The binder covered a surface of strands and loops on an Imm33-like domain-containing protein from Gammaproteobacteria, where aromatic and other nonpolar side chains lay among charged ones. It was a 90-residue helical minibinder. Every structure and effect on binding described here was computed, and none was measured.

Target sequence: MTKEQILLCEKYSTEYYGIDFDQKVGIALQTLESEPLHALRHVDEKGTSGWFIWGGEFKDDSEFFQSLCGVHLHKYCPHILKYLALKPGYRIMIDRKGFEDIWFDNELIS

Starting binder: MTRAERLAQKIKSNFPSLRELLPEFLQALKDNGVDLSGLSDEDAFDKIMAQQFNFRMIVSGELKESPKRREARKAIAKGESPAAAKKKKQ

Modelled complex:
Amino acid sequence: MTKEQILLCEKYSTEYYGIDFDQKVGIALQTLESEPLHALRHVDEKGTSGWFIWGGEFKDDSEFFQSLCGVHLHKYCPHILKYLALKPGYRIMIDRKGFEDIWFDNELIS
Amino acid sequence: MTRAERLAQKIKSNFPSLRELLPEFLQALKDNGVDLSGLSDEDAFDKIMAQQFNFRMIVSGELKESPKRREARKAIAKGESPAAAKKKKQ
Repeated sequence: MTKEQILLCEKYSTEYYGIDFDQKVGIALQTLESEPLHALRHVDEKGTSGWFIWGGEFKDDSEFFQSLCGVHLHKYCPHILKYLALKPGYRIMIDRKGFEDIWFDNELIS
Repeated sequence: MTRAERLAQKIKSNFPSLRELLPEFLQALKDNGVDLSGLSDEDAFDKIMAQQFNFRMIVSGELKESPKRREARKAIAKGESPAAAKKKKQ
């Protein structure tokens, strides 16, 4: 649990759900230099956090996402970390110039 | 127990939501020629789990995007951040 994650949840008046960084995330590592940066959270399960992370355009490609243990995420995508305590159903779109859009998508959890 | 059986059991126990789709998932791996030779069991599991993430995103369907979000996404991709435009008006 980090201060930034707590403050982010307080800013948006939403539950601090948390994340176990020993779990895996789905991440399209080859896309992370493209903007905006995207994330969304499906229901978490044993071994996976439910998070999918990419930059720029999503591709419907069987090799788009890689599996990454969350403990290594800070080396690849530090700007996303403060959002990762949001509960399943949340979607994020951000850039490096201060744009931040966070919303709940019930279809991710239904 | 074969390697395939060990990996299938690890998937079943770690990702219960994939259980009903596991035959389709395993068939997709086979059809795409996923090569696990030379990998440790942990690396093979990680490679299989990367396919699981892709499979889950595909079966979840098309992600909905409002016109406002589509406009913002396209503007940002061109280096025209809505946040930067907002600062200019201040």

Each mutant was built from the incumbent, the best design up to that point, and compared with it.

The first swap, A72L, enlarged an alanine in the binder's fourth helix that rested against the target's Phe99. It was predicted to be tolerated, with no clear gain, and the incumbent stayed. Leucine met the same ring and found no other partner, while the binder's Ser81 and Ala83 lost contacts nearby.

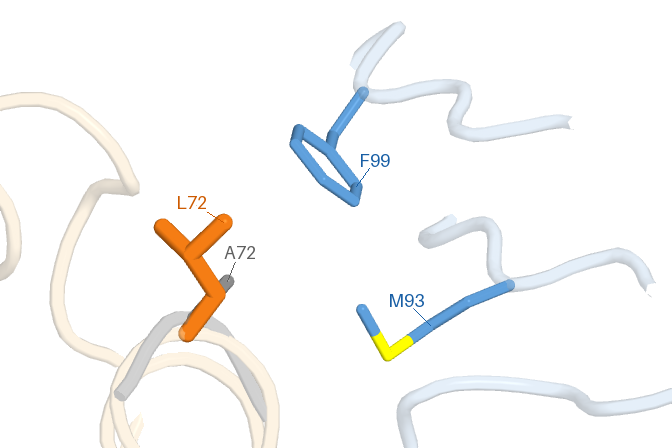
A72L near the target's Met93 and Phe99, with the old side chain gray, the new one orange and target residues blue. The close-ups each come from a single predicted structure, whose polar contacts are dashed; the text goes by what most predictions agree on, which may be fewer bonds.

D46A and R69L came together. In the binder's third helix, Asp46 had formed a salt bridge with the target's Lys24; in its fourth, Arg69 had lain against the target's Met93 and Trp103 and paired with Asp101. The mutant was predicted to bind far more weakly, and it could not be placed reliably on the target. Losing both charge pairs was a plausible cause, but their shares could not be separated.

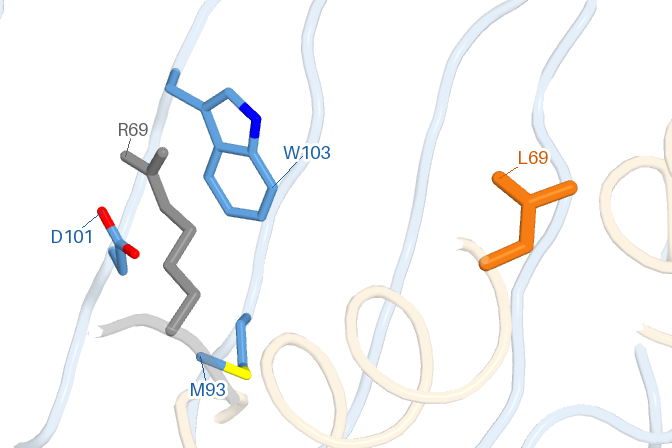
R69L, overlaid on the earlier pose, with the target's Met93, Asp101 and Trp103.

R73L replaced another fourth-helix arginine, which touched the target's Pro36, His38 and Met93 and formed a salt bridge with Glu57. This was expected to hurt badly. No dependable binding arrangement emerged, perhaps because leucine had neither the reach nor the charge to engage the glutamate.

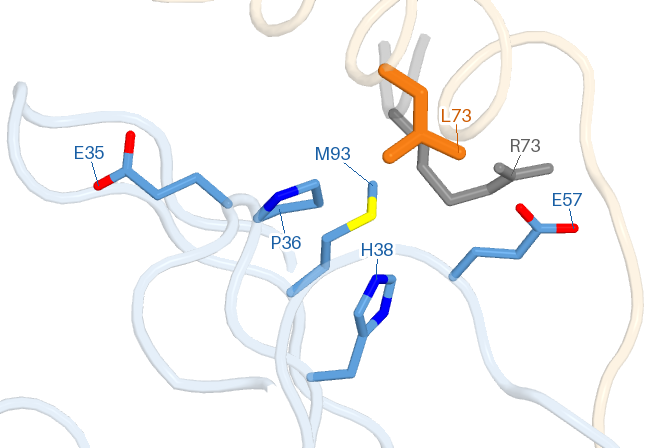
R73L with the target's Pro36, His38, Glu57 and Met93.

R73T put a small polar residue in place of the same arginine, and was predicted to weaken binding. Threonine reached only the target's Pro36. Both replacements suggested that this position needed a long, positive side chain, although the contacts did not explain why threonine cost less than leucine.

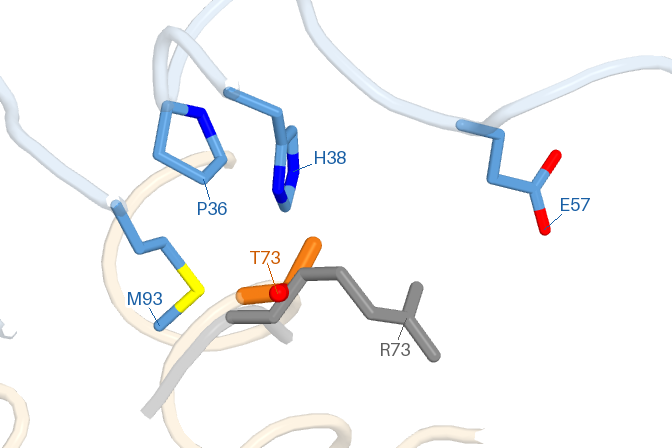
R73T with the target's Pro36, His38, Glu57 and Met93.

R69K altered the arginine paired with the target's Asp101, while P82F replaced a fifth-helix proline that touched the target's Phe99. The pair was predicted to be very damaging, and the model gave no trustworthy complex. Lysine kept the charge but lacked arginine's flat, hydrogen-bonding tip, and phenylalanine added bulk. Either could have been responsible.

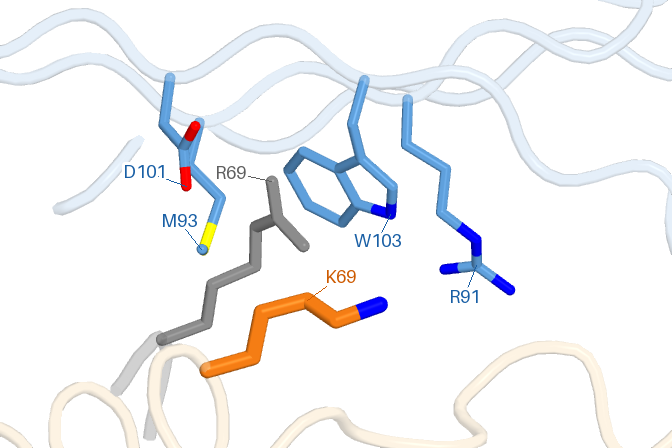
R69K with the target's Arg91, Met93, Asp101 and Trp103.

R69W changed only the arginine lying across the target's Met93 and Trp103. The mutant was expected to be a weaker binder. Tryptophan touched the target's Met93 and Phe99 but left Trp103 and Asp101, and the binder's Lys64 lost its backbone hydrogen bond to the target's Arg91. A broad ring apparently could not make up for the charge pair.

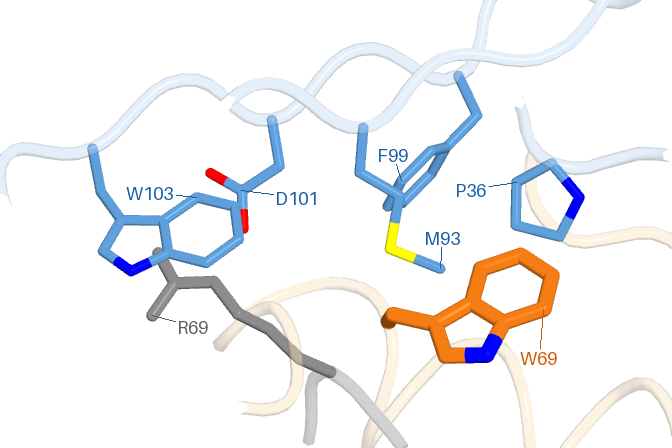
R69W with the target's Met93, Phe99, Asp101 and Trp103.

With R69V, that arginine gave way to a short, branched side chain. This too was expected to hurt, and the binder's placement was uncertain. Valine could not pair with the target's Asp101 and was probably too short to cover the neighboring nonpolar surface.

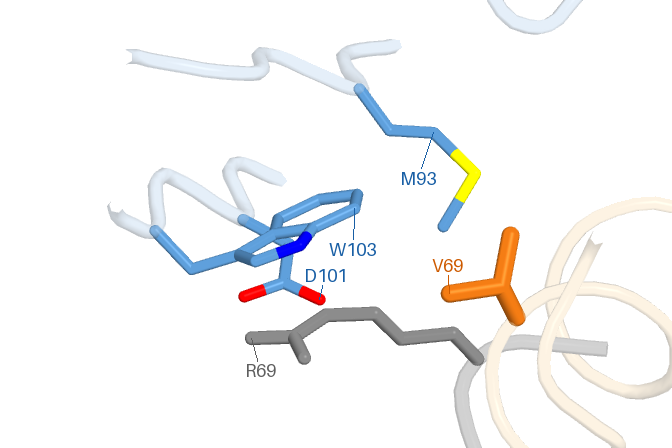
R69V with the target's Met93, Asp101 and Trp103.

Q52Y replaced a third-helix glutamine that had no consistent contact with the target. It was predicted to strengthen binding, and the mutant became the incumbent. Tyrosine hydrogen-bonded to the target's Glu45 and leaned against Thr48, its rigid ring probably holding the hydroxyl where flexible glutamine had found no lasting partner. The binder's Asn14 also gained a backbone hydrogen bond with the target's Gly47, though its Lys64 lost a salt bridge to the target's Glu107.

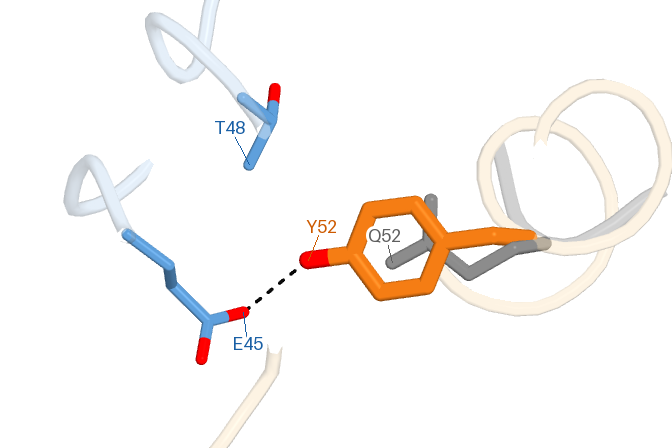
Q52Y with the target's Glu45 and Thr48.

M1Q changed the binder's first residue, which made no lasting contact with the target. The mutant was predicted to bind more tightly and took over as incumbent. Glutamine also stayed clear of the target, so its own contacts offered no explanation. Elsewhere, the binder's Lys64 regained its salt bridge and Met49 met the target's Ser67, while the bond to the target's Gly47 disappeared.

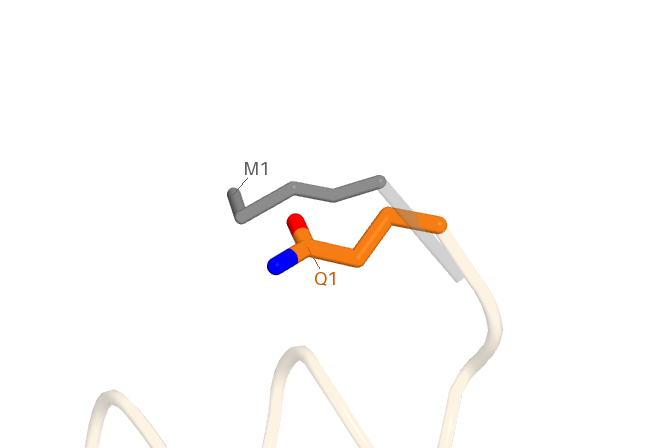
M1Q, with the old binder overlaid on the new pose and no target residue close enough to draw.

R69M removed the arginine's charge, which paired with the target's Asp101, but kept a long, flexible chain. A large weakening of binding was predicted. Methionine touched the target's His38 and Met93 and abandoned Asp101 and Trp103, suggesting that length alone was insufficient.

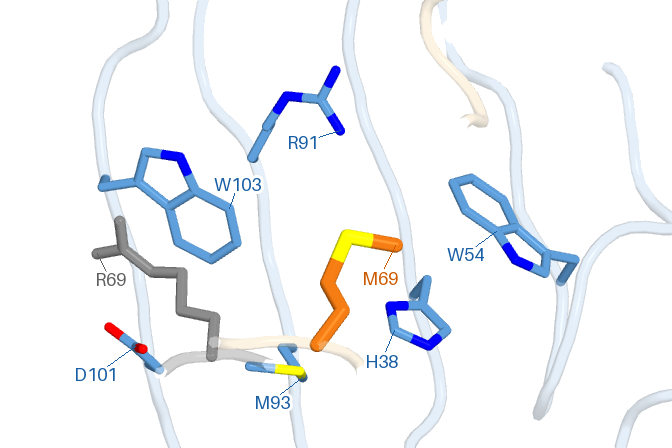
R69M with the target's His38, Met93, Asp101 and Trp103.

F53S shrank a third-helix phenylalanine nestled among the target's Lys24, Val25, Gly26, Thr48, Phe52 and Ser67. The mutant was expected to be a much weaker binder. Serine touched only the target's Phe52 and Phe65. The ring had probably filled a hollow over Gly26, which has no side chain, and serine left that space largely empty.

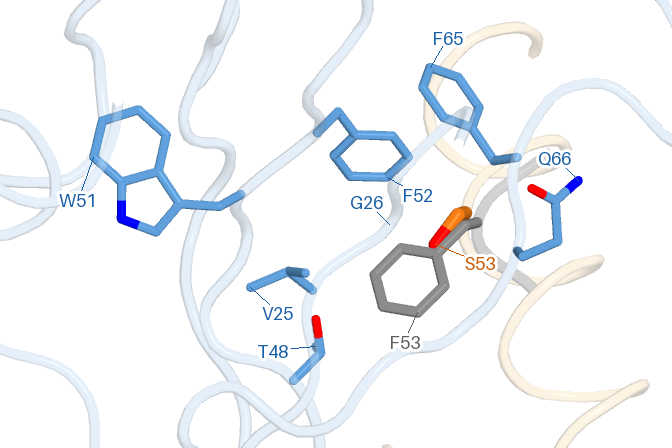
F53S with the target's Val25, Gly26, Thr48, Phe52 and Phe65.

M49Y and A72F introduced aromatic rings in the third and fourth helices. The binder's Met49 had touched the target's Lys24 and Ser67, and its Ala72 the target's Phe99. Together the swaps were expected to hurt severely, and no reliable complex was obtained. Crowding was possible at either position, but neither swap was tested alone.

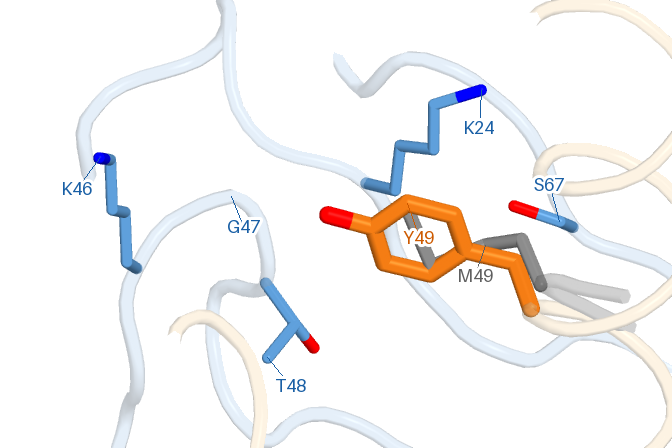
M49Y with the target's Lys24, Thr48 and Ser67.

R69Y offered a ring with a hydroxyl in place of the arginine spanning the target's Met93, Asp101 and Trp103. It was predicted to be highly damaging. Tyrosine touched only the target's His38, and the binder's Lys64 lost its bond to the target's Arg91. Like the other neutral replacements, it presumably could not combine nonpolar contact with a salt bridge.

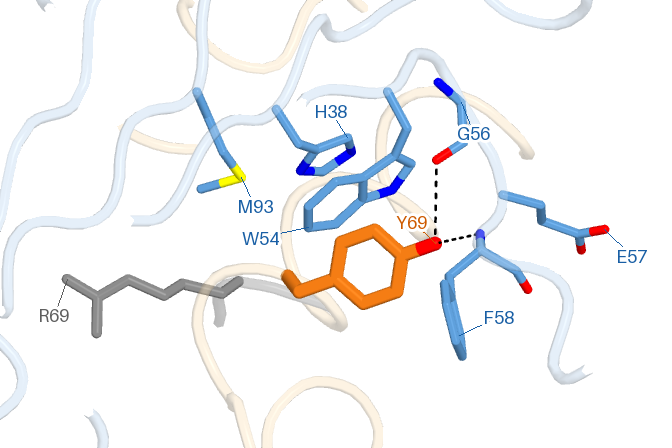
R69Y, with the old binder overlaid on the new pose, near the target's His38, Trp54, Glu57 and Met93.

A50L enlarged a third-helix alanine touching the target's Gln66. It was expected neither to help nor to hurt, so the incumbent was kept. Leucine additionally reached the target's Phe52, Phe65 and Ser67, but the binder shifted and its Ser17 lost its hydrogen bonds to the target's Glu45. The gains and losses seemed to cancel.

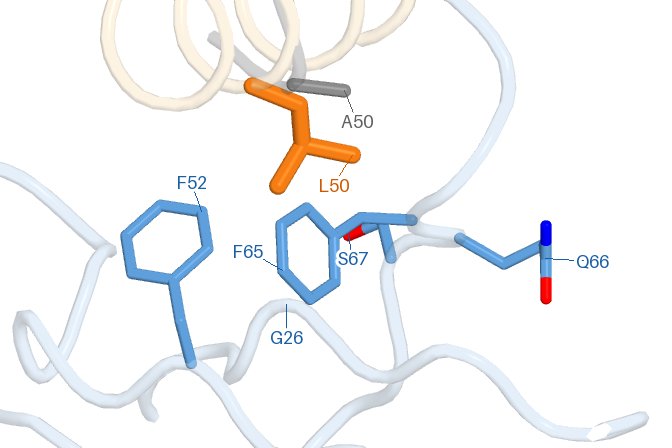
A50L, with the old binder overlaid on the new pose, near the target's Phe52, Phe65, Gln66 and Ser67.

N14Q was combined with N54L. The binder's first-helix Asn14 only grazed the target's Glu45 and Lys46, whereas its third-helix Asn54 hydrogen-bonded to the backbone of the target's Ser62, Phe64 and Phe65. The mutant was predicted to bind more weakly. Glutamine remained peripheral, and leucine touched the target's Phe58, Ser62 and Phe65 without those bonds. Covering backbone groups with a nonpolar side chain was the likelier cause, though it was not isolated.

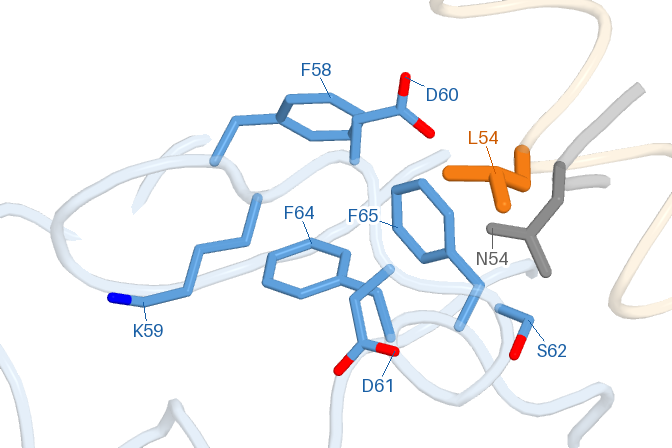
N54L with the target's Phe58, Ser62, Phe64 and Phe65.

F53Q replaced the ring over the target's Gly26, and L63R a loop leucine that touched the target's Leu40, Trp54 and Arg91. This combination was predicted to weaken binding greatly. Glutamine retained only the target's Phe52, while arginine left leucine's partners for a salt bridge with the target's Asp60. Both swaps gave up nonpolar contact, so either or both may have mattered.

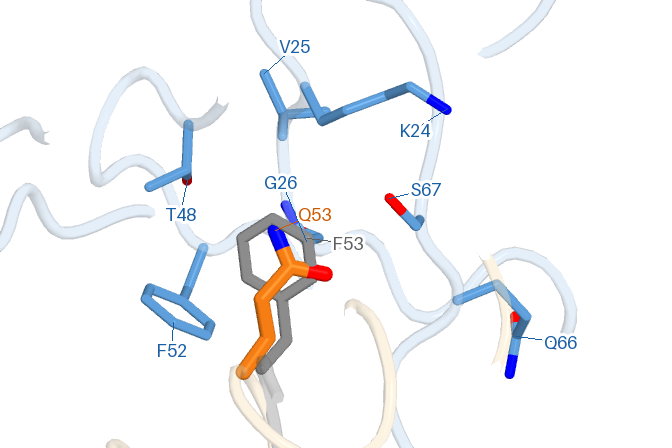
F53Q with the target's Val25, Gly26, Thr48 and Phe52.

R6E and N14Q both fell in the binder's first helix, where Arg6 had no regular target contact and Asn14 skimmed the target's Glu45 and Lys46. The pair was predicted to be advantageous and gave a new incumbent. The binder's Glu6 found no steady partner, while its Gln14 formed a backbone-to-backbone hydrogen bond with the target's Gly47, which the binder's Phe15 also touched again. Asparagine had made that bond in earlier designs, so the longer side chain was not required for it, and neither swap could be credited alone.

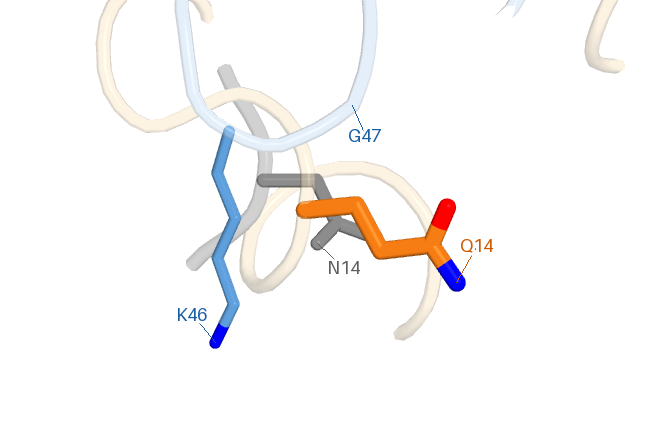
N14Q with the target's Lys46 and Gly47.

The best design overall carried M1Q, R6E, N14Q and Q52Y. It was expected to be a much stronger binder than the starting design, and its interface was modelled with confidence.

Final binder: QTRAEELAQKIKSQFPSLRELLPEFLQALKDNGVDLSGLSDEDAFDKIMAQYFNFRMIVSGELKESPKRREARKAIAKGESPAAAKKKKQ

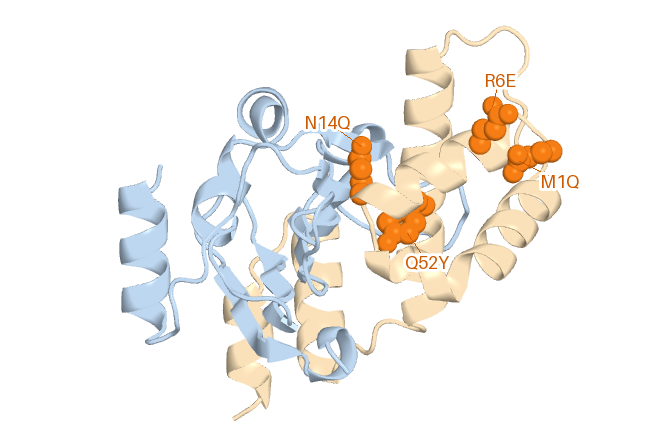
The final complex, with the target pale blue, the binder pale orange and side chains that differ from the start as orange spheres.

For this target, the predictions favored a large aromatic residue at binder position 53, over the target's Gly26 and Phe52, and arginines at binder positions 69 and 73, which crossed the surface around the target's Met93 to pair with Asp101 and Glu57. Tyrosine was favored at binder position 52, where it reached the target's Glu45. With less certainty, since their swaps came in pairs, the binder's Asn54 suited the target's exposed loop backbone and its Leu63 the patch at the target's Leu40 and Trp54. The predictions argued against neutral replacements for either arginine, a small polar residue at binder position 53, and added bulk for its own sake: leucine at binder position 50 or 72 brought no expected gain.